Designing a minibinder for a DUF4878 domain-containing protein

The target is a DUF4878 domain-containing protein from Alteromonadales.

Target sequence: MKKLIIYVLLALVISCSGTGQKSVISPYQYYGQYLQFLKAKDYDAAIDMLSAYNQKRFQSRNTQESFEEFFPFFSSVDSVVVKEFAHYQEVGKAKACLTVSGFNLAGEPASLNFELLNERSGWKFNYVHMAYHDSKNEFPKAAVCPEIL

Starting binder sequence: MSKKKKKKFSPAEFLELLAFARRIIRLLRRLLGPKGKIIIHLAQNEDEISLYVKLKLKDKNGETKKLTFRTPFGEEEEFIEEILKAIKELK

This is the structural model for those sequences.
Amino acid sequence: MKKLIIYVLLALVISCSGTGQKSVISPYQYYGQYLQFLKAKDYDAAIDMLSAYNQKRFQSRNTQESFEEFFPFFSSVDSVVVKEFAHYQEVGKAKACLTVSGFNLAGEPASLNFELLNERSGWKFNYVHMAYHDSKNEFPKAAVCPEIL
Amino acid sequence: MSKKKKKKFSPAEFLELLAFARRIIRLLRRLLGPKGKIIIHLAQNEDEISLYVKLKLKDKNGETKKLTFRTPFGEEEEFIEEILKAIKELK
């Protein structure tokens, strides 16, 4: 009786905790989850991590364009910083900025600069810019928000 | 007549853009020696991809000047000449 109740409770918790809960994870932890989806080539999951604005643009695209063709920056995130050196985040109520600096496969110093929006289900990626540096000494020492022109 | 151009980058074309950004850094560091800071920014605004070369240099008075150049892609020589002209004008 008690062991059967425990198994039912565990099954219910697993089912409930996987759905509907607003995430409170940091922008950096969110980036870590995004990397996992890119590495697994689970582009449907990766698209779900983008802002409502980006998802609407993707839904309205030429239906023959792949995720990689439509979002070359977001789909290349896992190749820009392969070995992380540092990260910084600035977290506001409606927006966050995350900078991740490190090295690509060729050992070249680069940074990813994200803007995240705090949407109903939690953080969502709105923009990503890339920066290449001539050395690691030029890595940002604080979060750099993407500027939109 | 619309001048709006939708450019979609294949994955291979995007990798070549990244390689071009890395070549620019190496060239500019060779030209500037140990002086200044060089950053290449790649940004996308909807369907437009932009590459910006950002330089932070000190002028003769020791004041930091920030220069930003946007490349139109595929015109490397003109782009480099524009940067060199701007650097020369700081002296």

Nothing here was measured: all structures and binding outcomes are computed predictions.

Step 1. What happens on changing the binder's phenylalanine 14 to alanine and lysine 37 to asparagine?

Result: A predicted loss. Phe14, in helix 1, rests against the target's Pro72, Phe73 and Met130, a hydrophobic patch that alanine hardly reaches. In a loop, Asn37 replaces a salt bridge to target Glu138 with a hydrogen bond. The starting design remains the baseline.

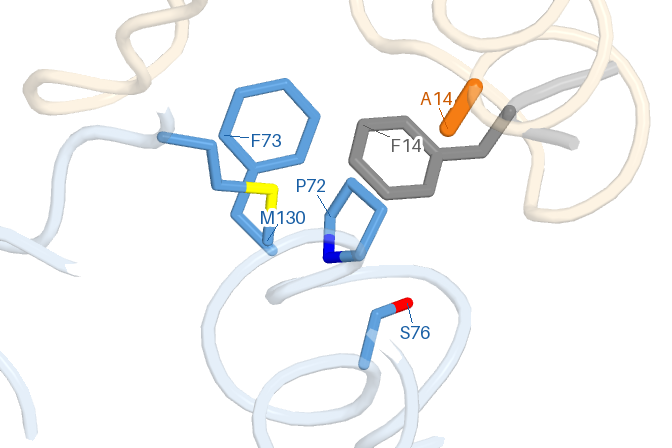
Phenylalanine 14 to alanine near Pro72, Phe73 and Met130, with the old side chain gray, the new one orange and target residues blue. The close-ups each come from a single predicted structure, whose polar contacts are dashed; the discussion ignores those that don't recur across predictions.

Step 2. How does the binder fare with lysine 8 to arginine and phenylalanine 14 to lysine?

Result: It ranks lower. Loop residue 8 goes from grazing the target to forming a salt bridge with its Glu65. Lys14, however, keeps only target Pro72, and a charged chain probably covers this patch poorly.

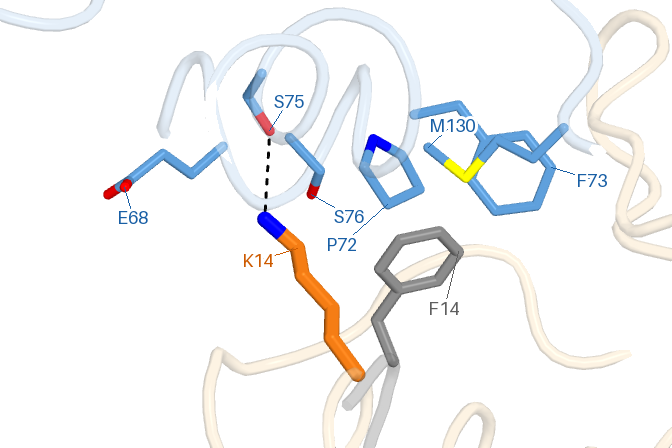
Phenylalanine 14 to lysine beside target Pro72, Phe73 and Met130.

Step 3. What about phenylalanine 14 to glutamate with arginine 22 to glutamate?

Result: A large predicted loss. No reliable pose emerges, so the new contacts are unknown. The substitutions remove the hydrophobic ring and reverse a helix 1 charge that paired with target Glu108, and either could hurt.

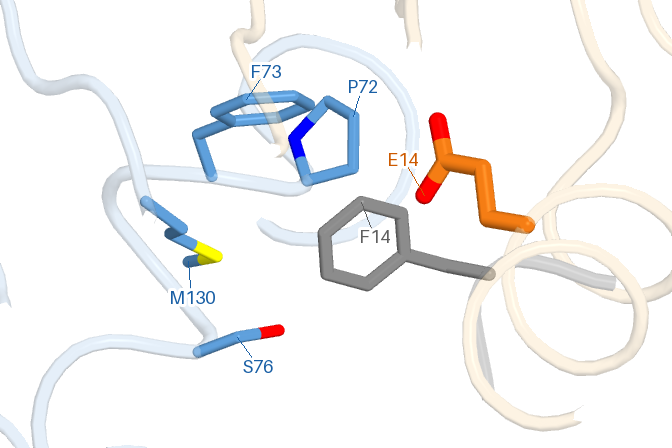
Phenylalanine 14 to glutamate, laid onto the earlier pose, near target Pro72, Phe73 and Met130.

Step 4. What follows from isoleucine 40 to phenylalanine and leucine 42 to phenylalanine, both in strand 1?

Result: Predicted binding is reduced. Both keep their backbone hydrogen bonds to the target's Tyr132 and Met130, but residue 42 loses side-chain contact with Met130, and two salt bridges disappear elsewhere. The rings may be too bulky.

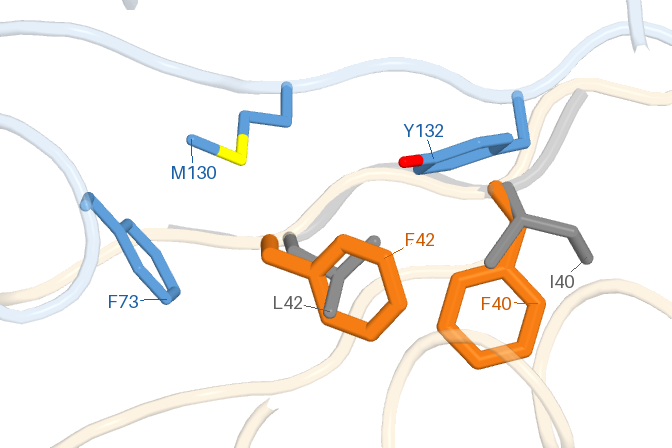
Isoleucine 40 and leucine 42 to phenylalanine, with target Phe73, Met130 and Tyr132.

Step 5. What does lysine 37 to glutamate do alone?

Result: Predicted binding is essentially unchanged, and the baseline stays. The salt bridge to target Glu138 goes, though the residues still touch. That bridge seems to matter little, which points to Phe14 as the likelier cause in step 1.

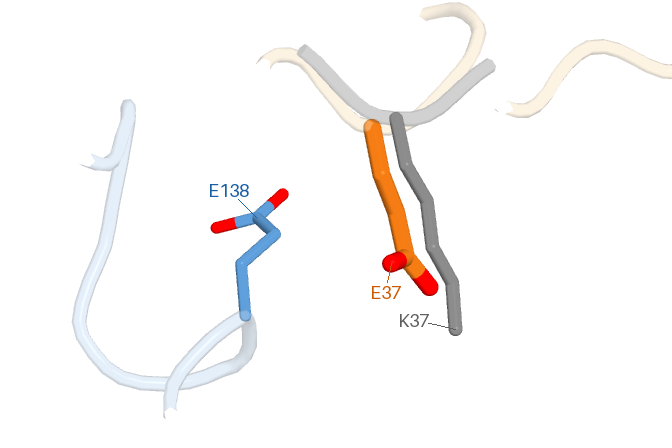
Lysine 37 to glutamate beside target Glu138.

Step 6. What is the effect of glutamate 46 to aspartate?

Result: A predicted gain, and a new baseline. Glu46, in a binder loop, only brushes the target's Tyr53 and Arg57. Aspartate settles against both and hydrogen-bonds to target Tyr53 and Tyr127, so the shorter chain appears to place its carboxylate well in this design.

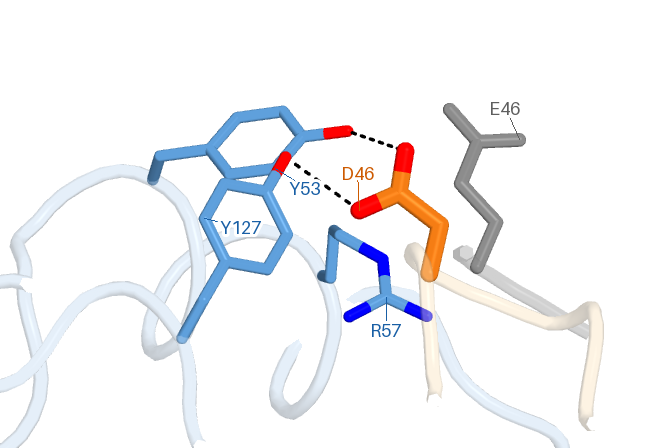
Glutamate 46 to aspartate among target Tyr53, Arg57 and Tyr127.

Step 7. How do lysine 8 to phenylalanine and proline 11 to asparagine compare with the baseline?

Result: The variant is predicted to bind worse. Residue 8 trades a salt bridge with target Glu65 for contact with Glu69, an acidic partner with little to offer a nonpolar ring. In helix 1, Asn11 loses the proline's contact with that same Glu69.

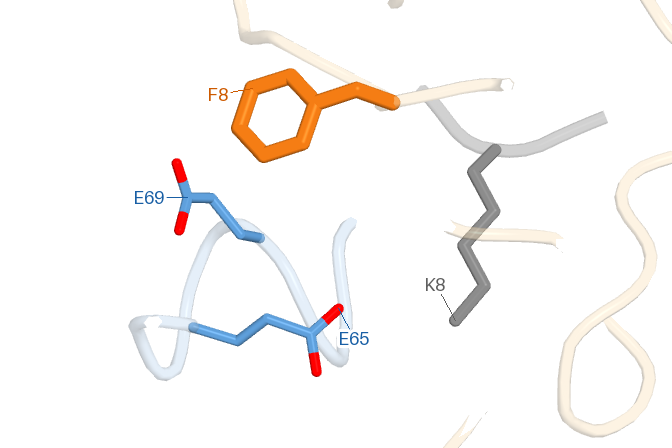
Lysine 8 to phenylalanine near target Glu65 and Glu69.

Step 8. What comes of phenylalanine 14 to glutamine with leucine 42 to isoleucine?

Result: This is expected to be a much weaker binder. Gln14 keeps target Pro72 but loses Phe73, Ser76 and Met130. Ile42 retains its backbone bond to target Met130 but no longer nestles against it. Together they probably leave the hydrophobic patch poorly covered.

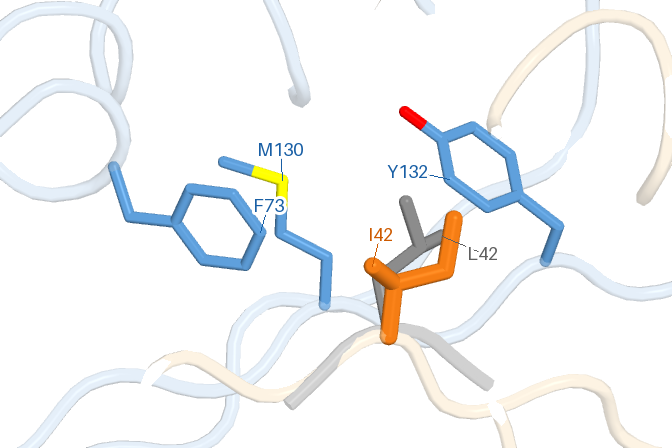
Leucine 42 to isoleucine beside target Phe73, Met130 and Tyr132.

Step 9. What happens with leucine 18 to glutamine and serine 50 to tyrosine?

Result: Predicted binding is improved, and both carry forward. In helix 1, Leu18 scarcely meets target Tyr132, whereas glutamine lies against it and forms a hydrogen bond. In strand 2, Ser50 has no lasting contact, while the longer tyrosine bonds to the backbone of target Leu149. Either could be responsible.

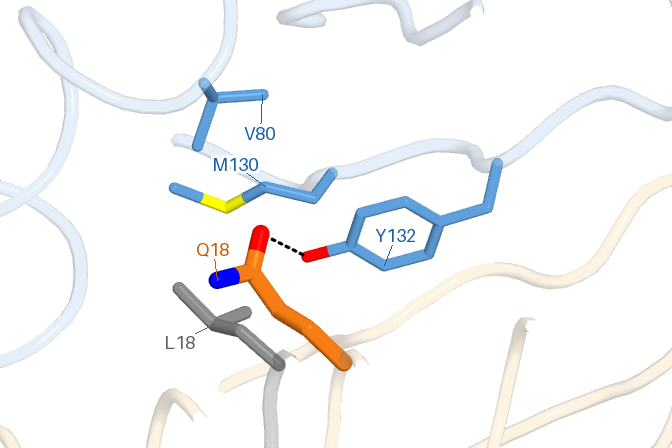
Leucine 18 to glutamine near target Val80, Met130 and Tyr132.

Step 10. What about isoleucine 40 to histidine and glutamine 44 to arginine?

Result: The design ranks far lower. His40 touches target Ala131 and Tyr132 and still bonds to the latter's backbone. Further along strand 1, Gln44 lay against target Phe73, but arginine loses that contact and approaches target Arg57, where like charges plausibly repel.

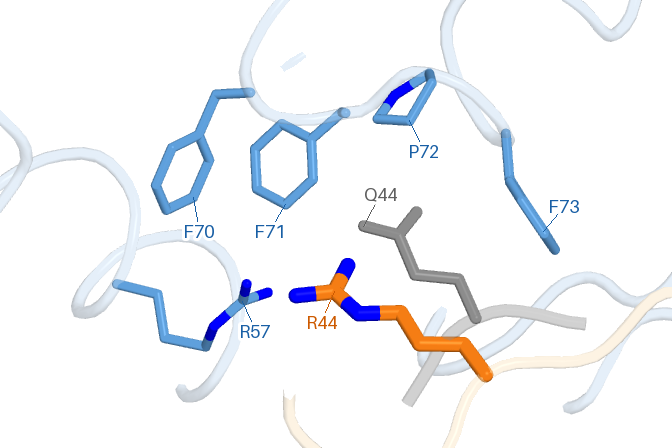
Glutamine 44 to arginine near target Arg57 and Phe73.

Step 11. How does the binder respond to alanine 21 to proline and tyrosine 50 to proline?

Result: It is predicted to bind worse. Residue 21 still touches target Tyr132, but Pro50 loses the bond to target Leu149. Proline also lacks a backbone hydrogen-bond donor and may disturb both helix 1 and strand 2.

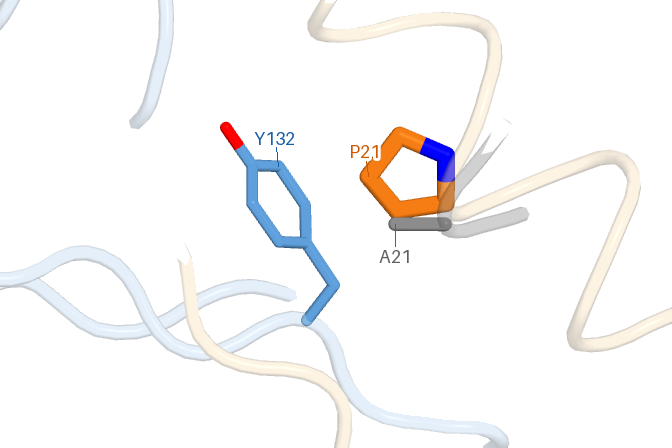
Alanine 21 to proline against target Tyr132.

Step 12. What do isoleucine 39 to threonine and arginine 70 to lysine bring?

Result: A predicted gain, and both join the baseline. Ile39, in strand 1, simply touches target His133. Threonine keeps a branched shape but adds a hydroxyl, hydrogen-bonding to target His133 and Glu138 and reaching Ala131. Lys70, in strand 3, preserves arginine's contacts with target Leu149. Threonine looks the likelier contributor, though it is not tested alone.

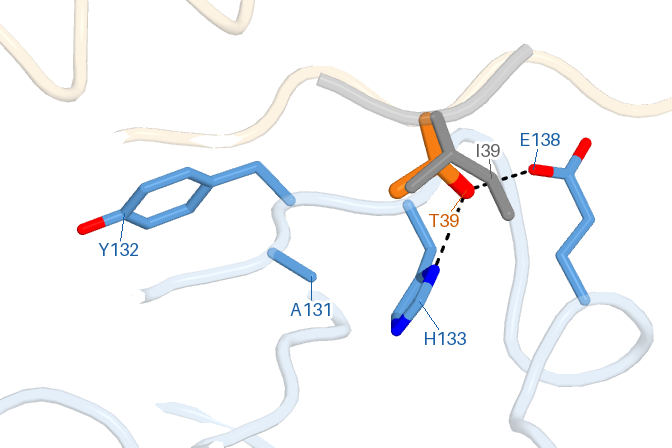
Isoleucine 39 to threonine among target Ala131, His133 and Glu138.

Step 13. What is the outcome of lysine 8 to glutamate with phenylalanine 14 to lysine?

Result: Predicted binding is sharply reduced. Glu8 puts a negative charge near target Glu65, which lysine only skimmed. Lys14 gives up the ring's hold on target Phe73, Ser76, Val80 and Met130. Repulsion and lost packing may both count.

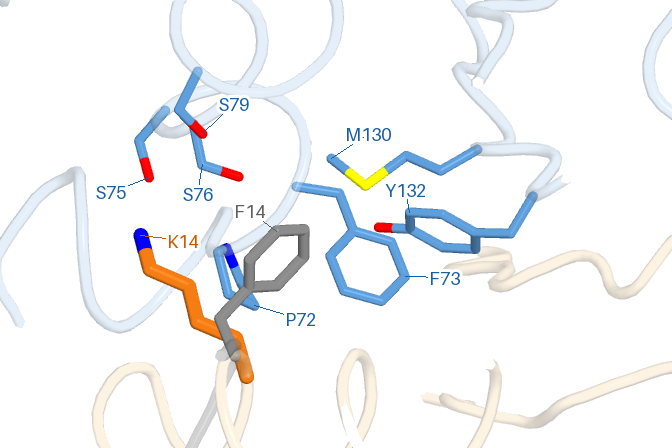
Phenylalanine 14 to lysine near target Phe73, Ser76 and Met130.

Step 14. What does alanine 43 to glutamate do by itself?

Result: A large predicted loss. Both side chains touch target His129 from strand 1, while the binder's Thr39 loses target His133 and its Asp46 loses Arg57. The contacts do not fully explain the drop, but a larger, charged residue may fit badly where the strands pair.

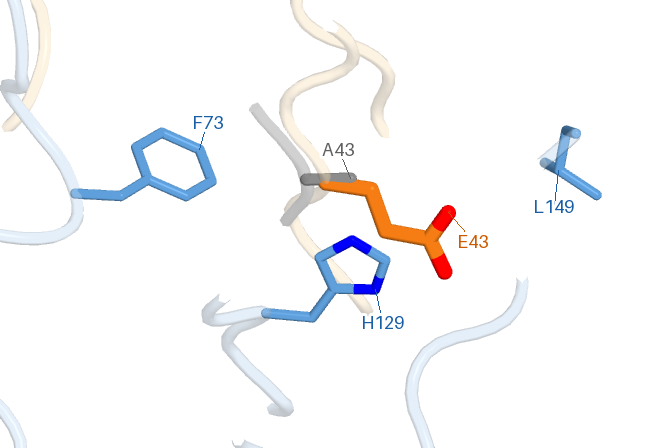
Alanine 43 to glutamate near target Phe73, His129 and Leu149.

Step 15. What about lysine 8 to proline and lysine 54 to asparagine?

Result: The variant ranks lower. Residue 8 has little target contact before or after. In strand 2, Lys54 forms a salt bridge with target Glu147 that the short, neutral asparagine cannot replace, a possible reason for the loss.

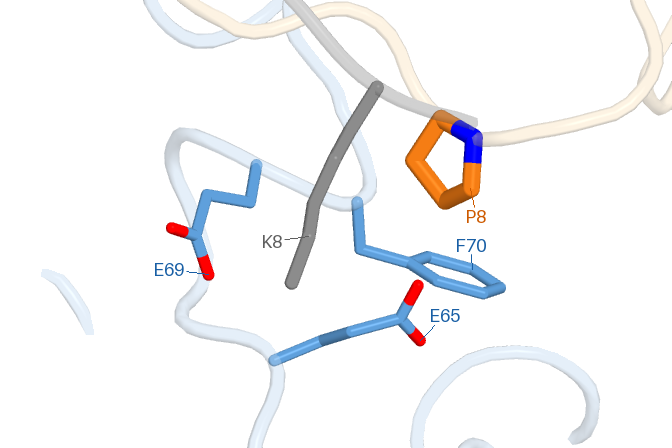
Lysine 8 to proline near target Glu65 and Glu69.

Step 16. What follows from phenylalanine 9 to isoleucine and aspartate 46 to glutamate?

Result: This is expected to be a stronger binder, and becomes the baseline. Loop residue 9 touches target Pro72 either way, while Glu46 gives up aspartate's contacts with target Tyr53 and Arg57. Elsewhere, binder Lys8, Phe14 and Gln44 gain contacts with target Glu65, Pro72 and His129, respectively. Since this reverses step 6, the smaller Ile9 may let its neighbors seat better, or the preference at 46 may depend on context.

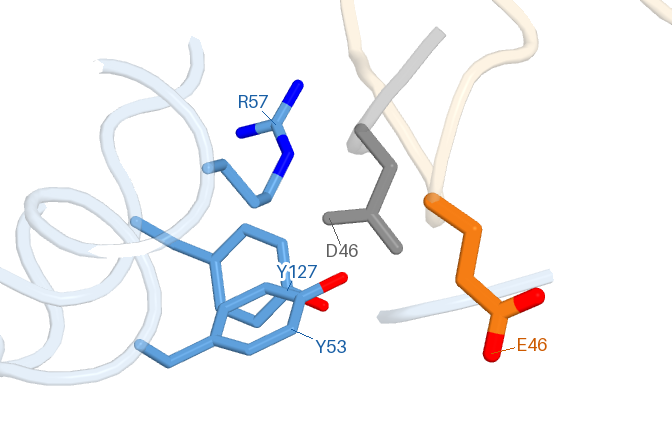
Aspartate 46 to glutamate near target Tyr53, Arg57 and Tyr127.

Step 17. How do histidine 41 to valine and asparagine 45 to tyrosine fare in strand 1?

Result: A predicted loss. Both original residues make only faint contact. Val41 meets target Ala131, and Tyr45 reaches Tyr127, His129 and Ile148, adding hydrogen bonds. But binder Gln44 and Tyr50 lose their bonds to target His129 and Leu149, so the new contacts may come at the expense of established ones.

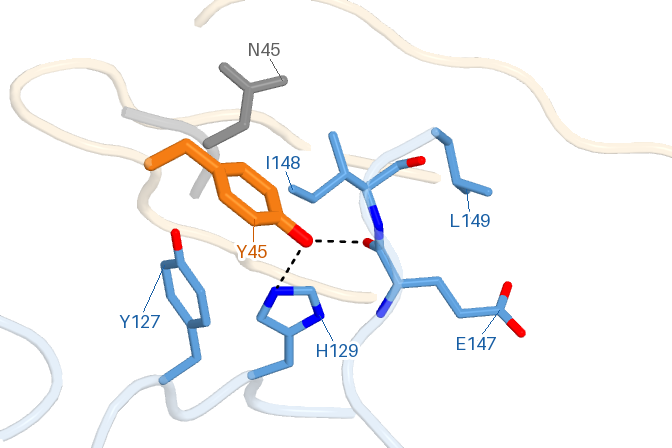
Asparagine 45 to tyrosine among target Tyr127, His129 and Ile148.

Step 18. What if glutamine 44 to lysine accompanies asparagine 45 to tyrosine?

Result: The design is predicted to bind far worse. Lys44 keeps target Phe73 but loses the backbone bond to His129 and nears Arg57, echoing the like-charge encounter of step 10. Tyr45 contacts target Tyr127 and Ile148, while binder Tyr50 again loses its bond to Leu149.

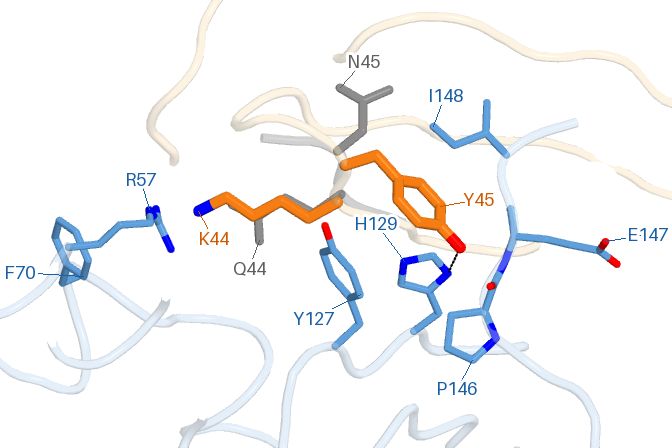
Glutamine 44 to lysine and asparagine 45 to tyrosine, with target Arg57, Tyr127 and Ile148.

Step 19. What happens with glycine 36 to alanine and asparagine 45 to tyrosine?

Result: Predicted binding is reduced. Loop residue 36 stays at the fringe of target Glu138. Tyr45 again makes broad contact, bonding to target Glu147's backbone, but binder Ile38 loses its backbone pairing with target Asp134. Alanine may constrain the loop, although tyrosine 45 has now featured in three losses.

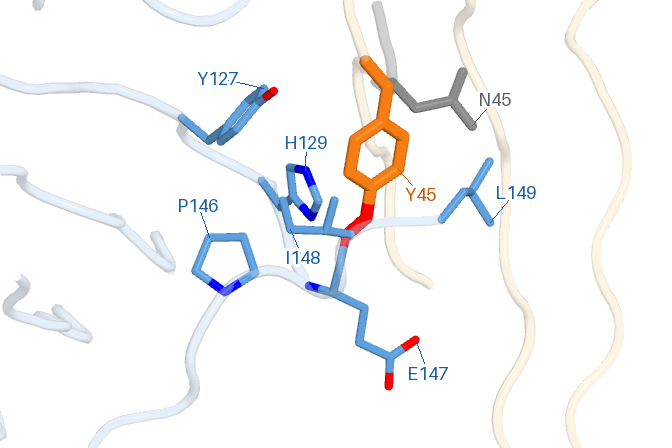
Asparagine 45 to tyrosine beside target Tyr127, His129, Glu147 and Ile148.

The best design comes from step 16 and ranks far higher than the start, with a confidently predicted interface. It carries Ile9, Gln18, Thr39, Tyr50 and Lys70, with residue 46 back to glutamate.

Final binder sequence: MSKKKKKKISPAEFLELQAFARRIIRLLRRLLGPKGKITIHLAQNEDEIYLYVKLKLKDKNGETKKLTFKTPFGEEEEFIEEILKAIKELK

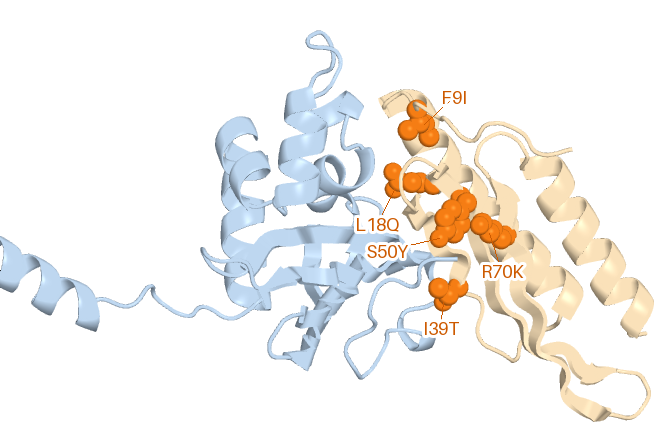
The final complex, with the target pale blue, the binder pale orange and side chains that differ from the start as orange spheres.

The predictions favor a binder whose strand 1 pairs with the target backbone at Met130 and Tyr132, with hydrophobic side chains covering target Pro72 and Phe73. Binder Phe14 and Leu42 supply that cover, helped by Ile9 and Ile49. Every variant replacing Phe14 or Leu42 ranks lower, though each has a second substitution. Binder position 43 appears to need a small residue such as alanine, and 44 a neutral one such as glutamine.

Around this core, the favored designs use hydrogen-bonding side chains: Gln18 for target Tyr132, Thr39 for His133 and Glu138, and Tyr50 and Lys70 for the Leu149 backbone. Binder Lys8, Arg29 and Lys54 meet target Glu65, Asp134 and Glu147, and binder Asp47 meets Arg57, while the charge at 37 seems dispensable. The predictions argue against glutamate at 43, positive charge at 44, negative charge at 8, prolines at 21 and 50, and tyrosine at 45 despite its extra contacts.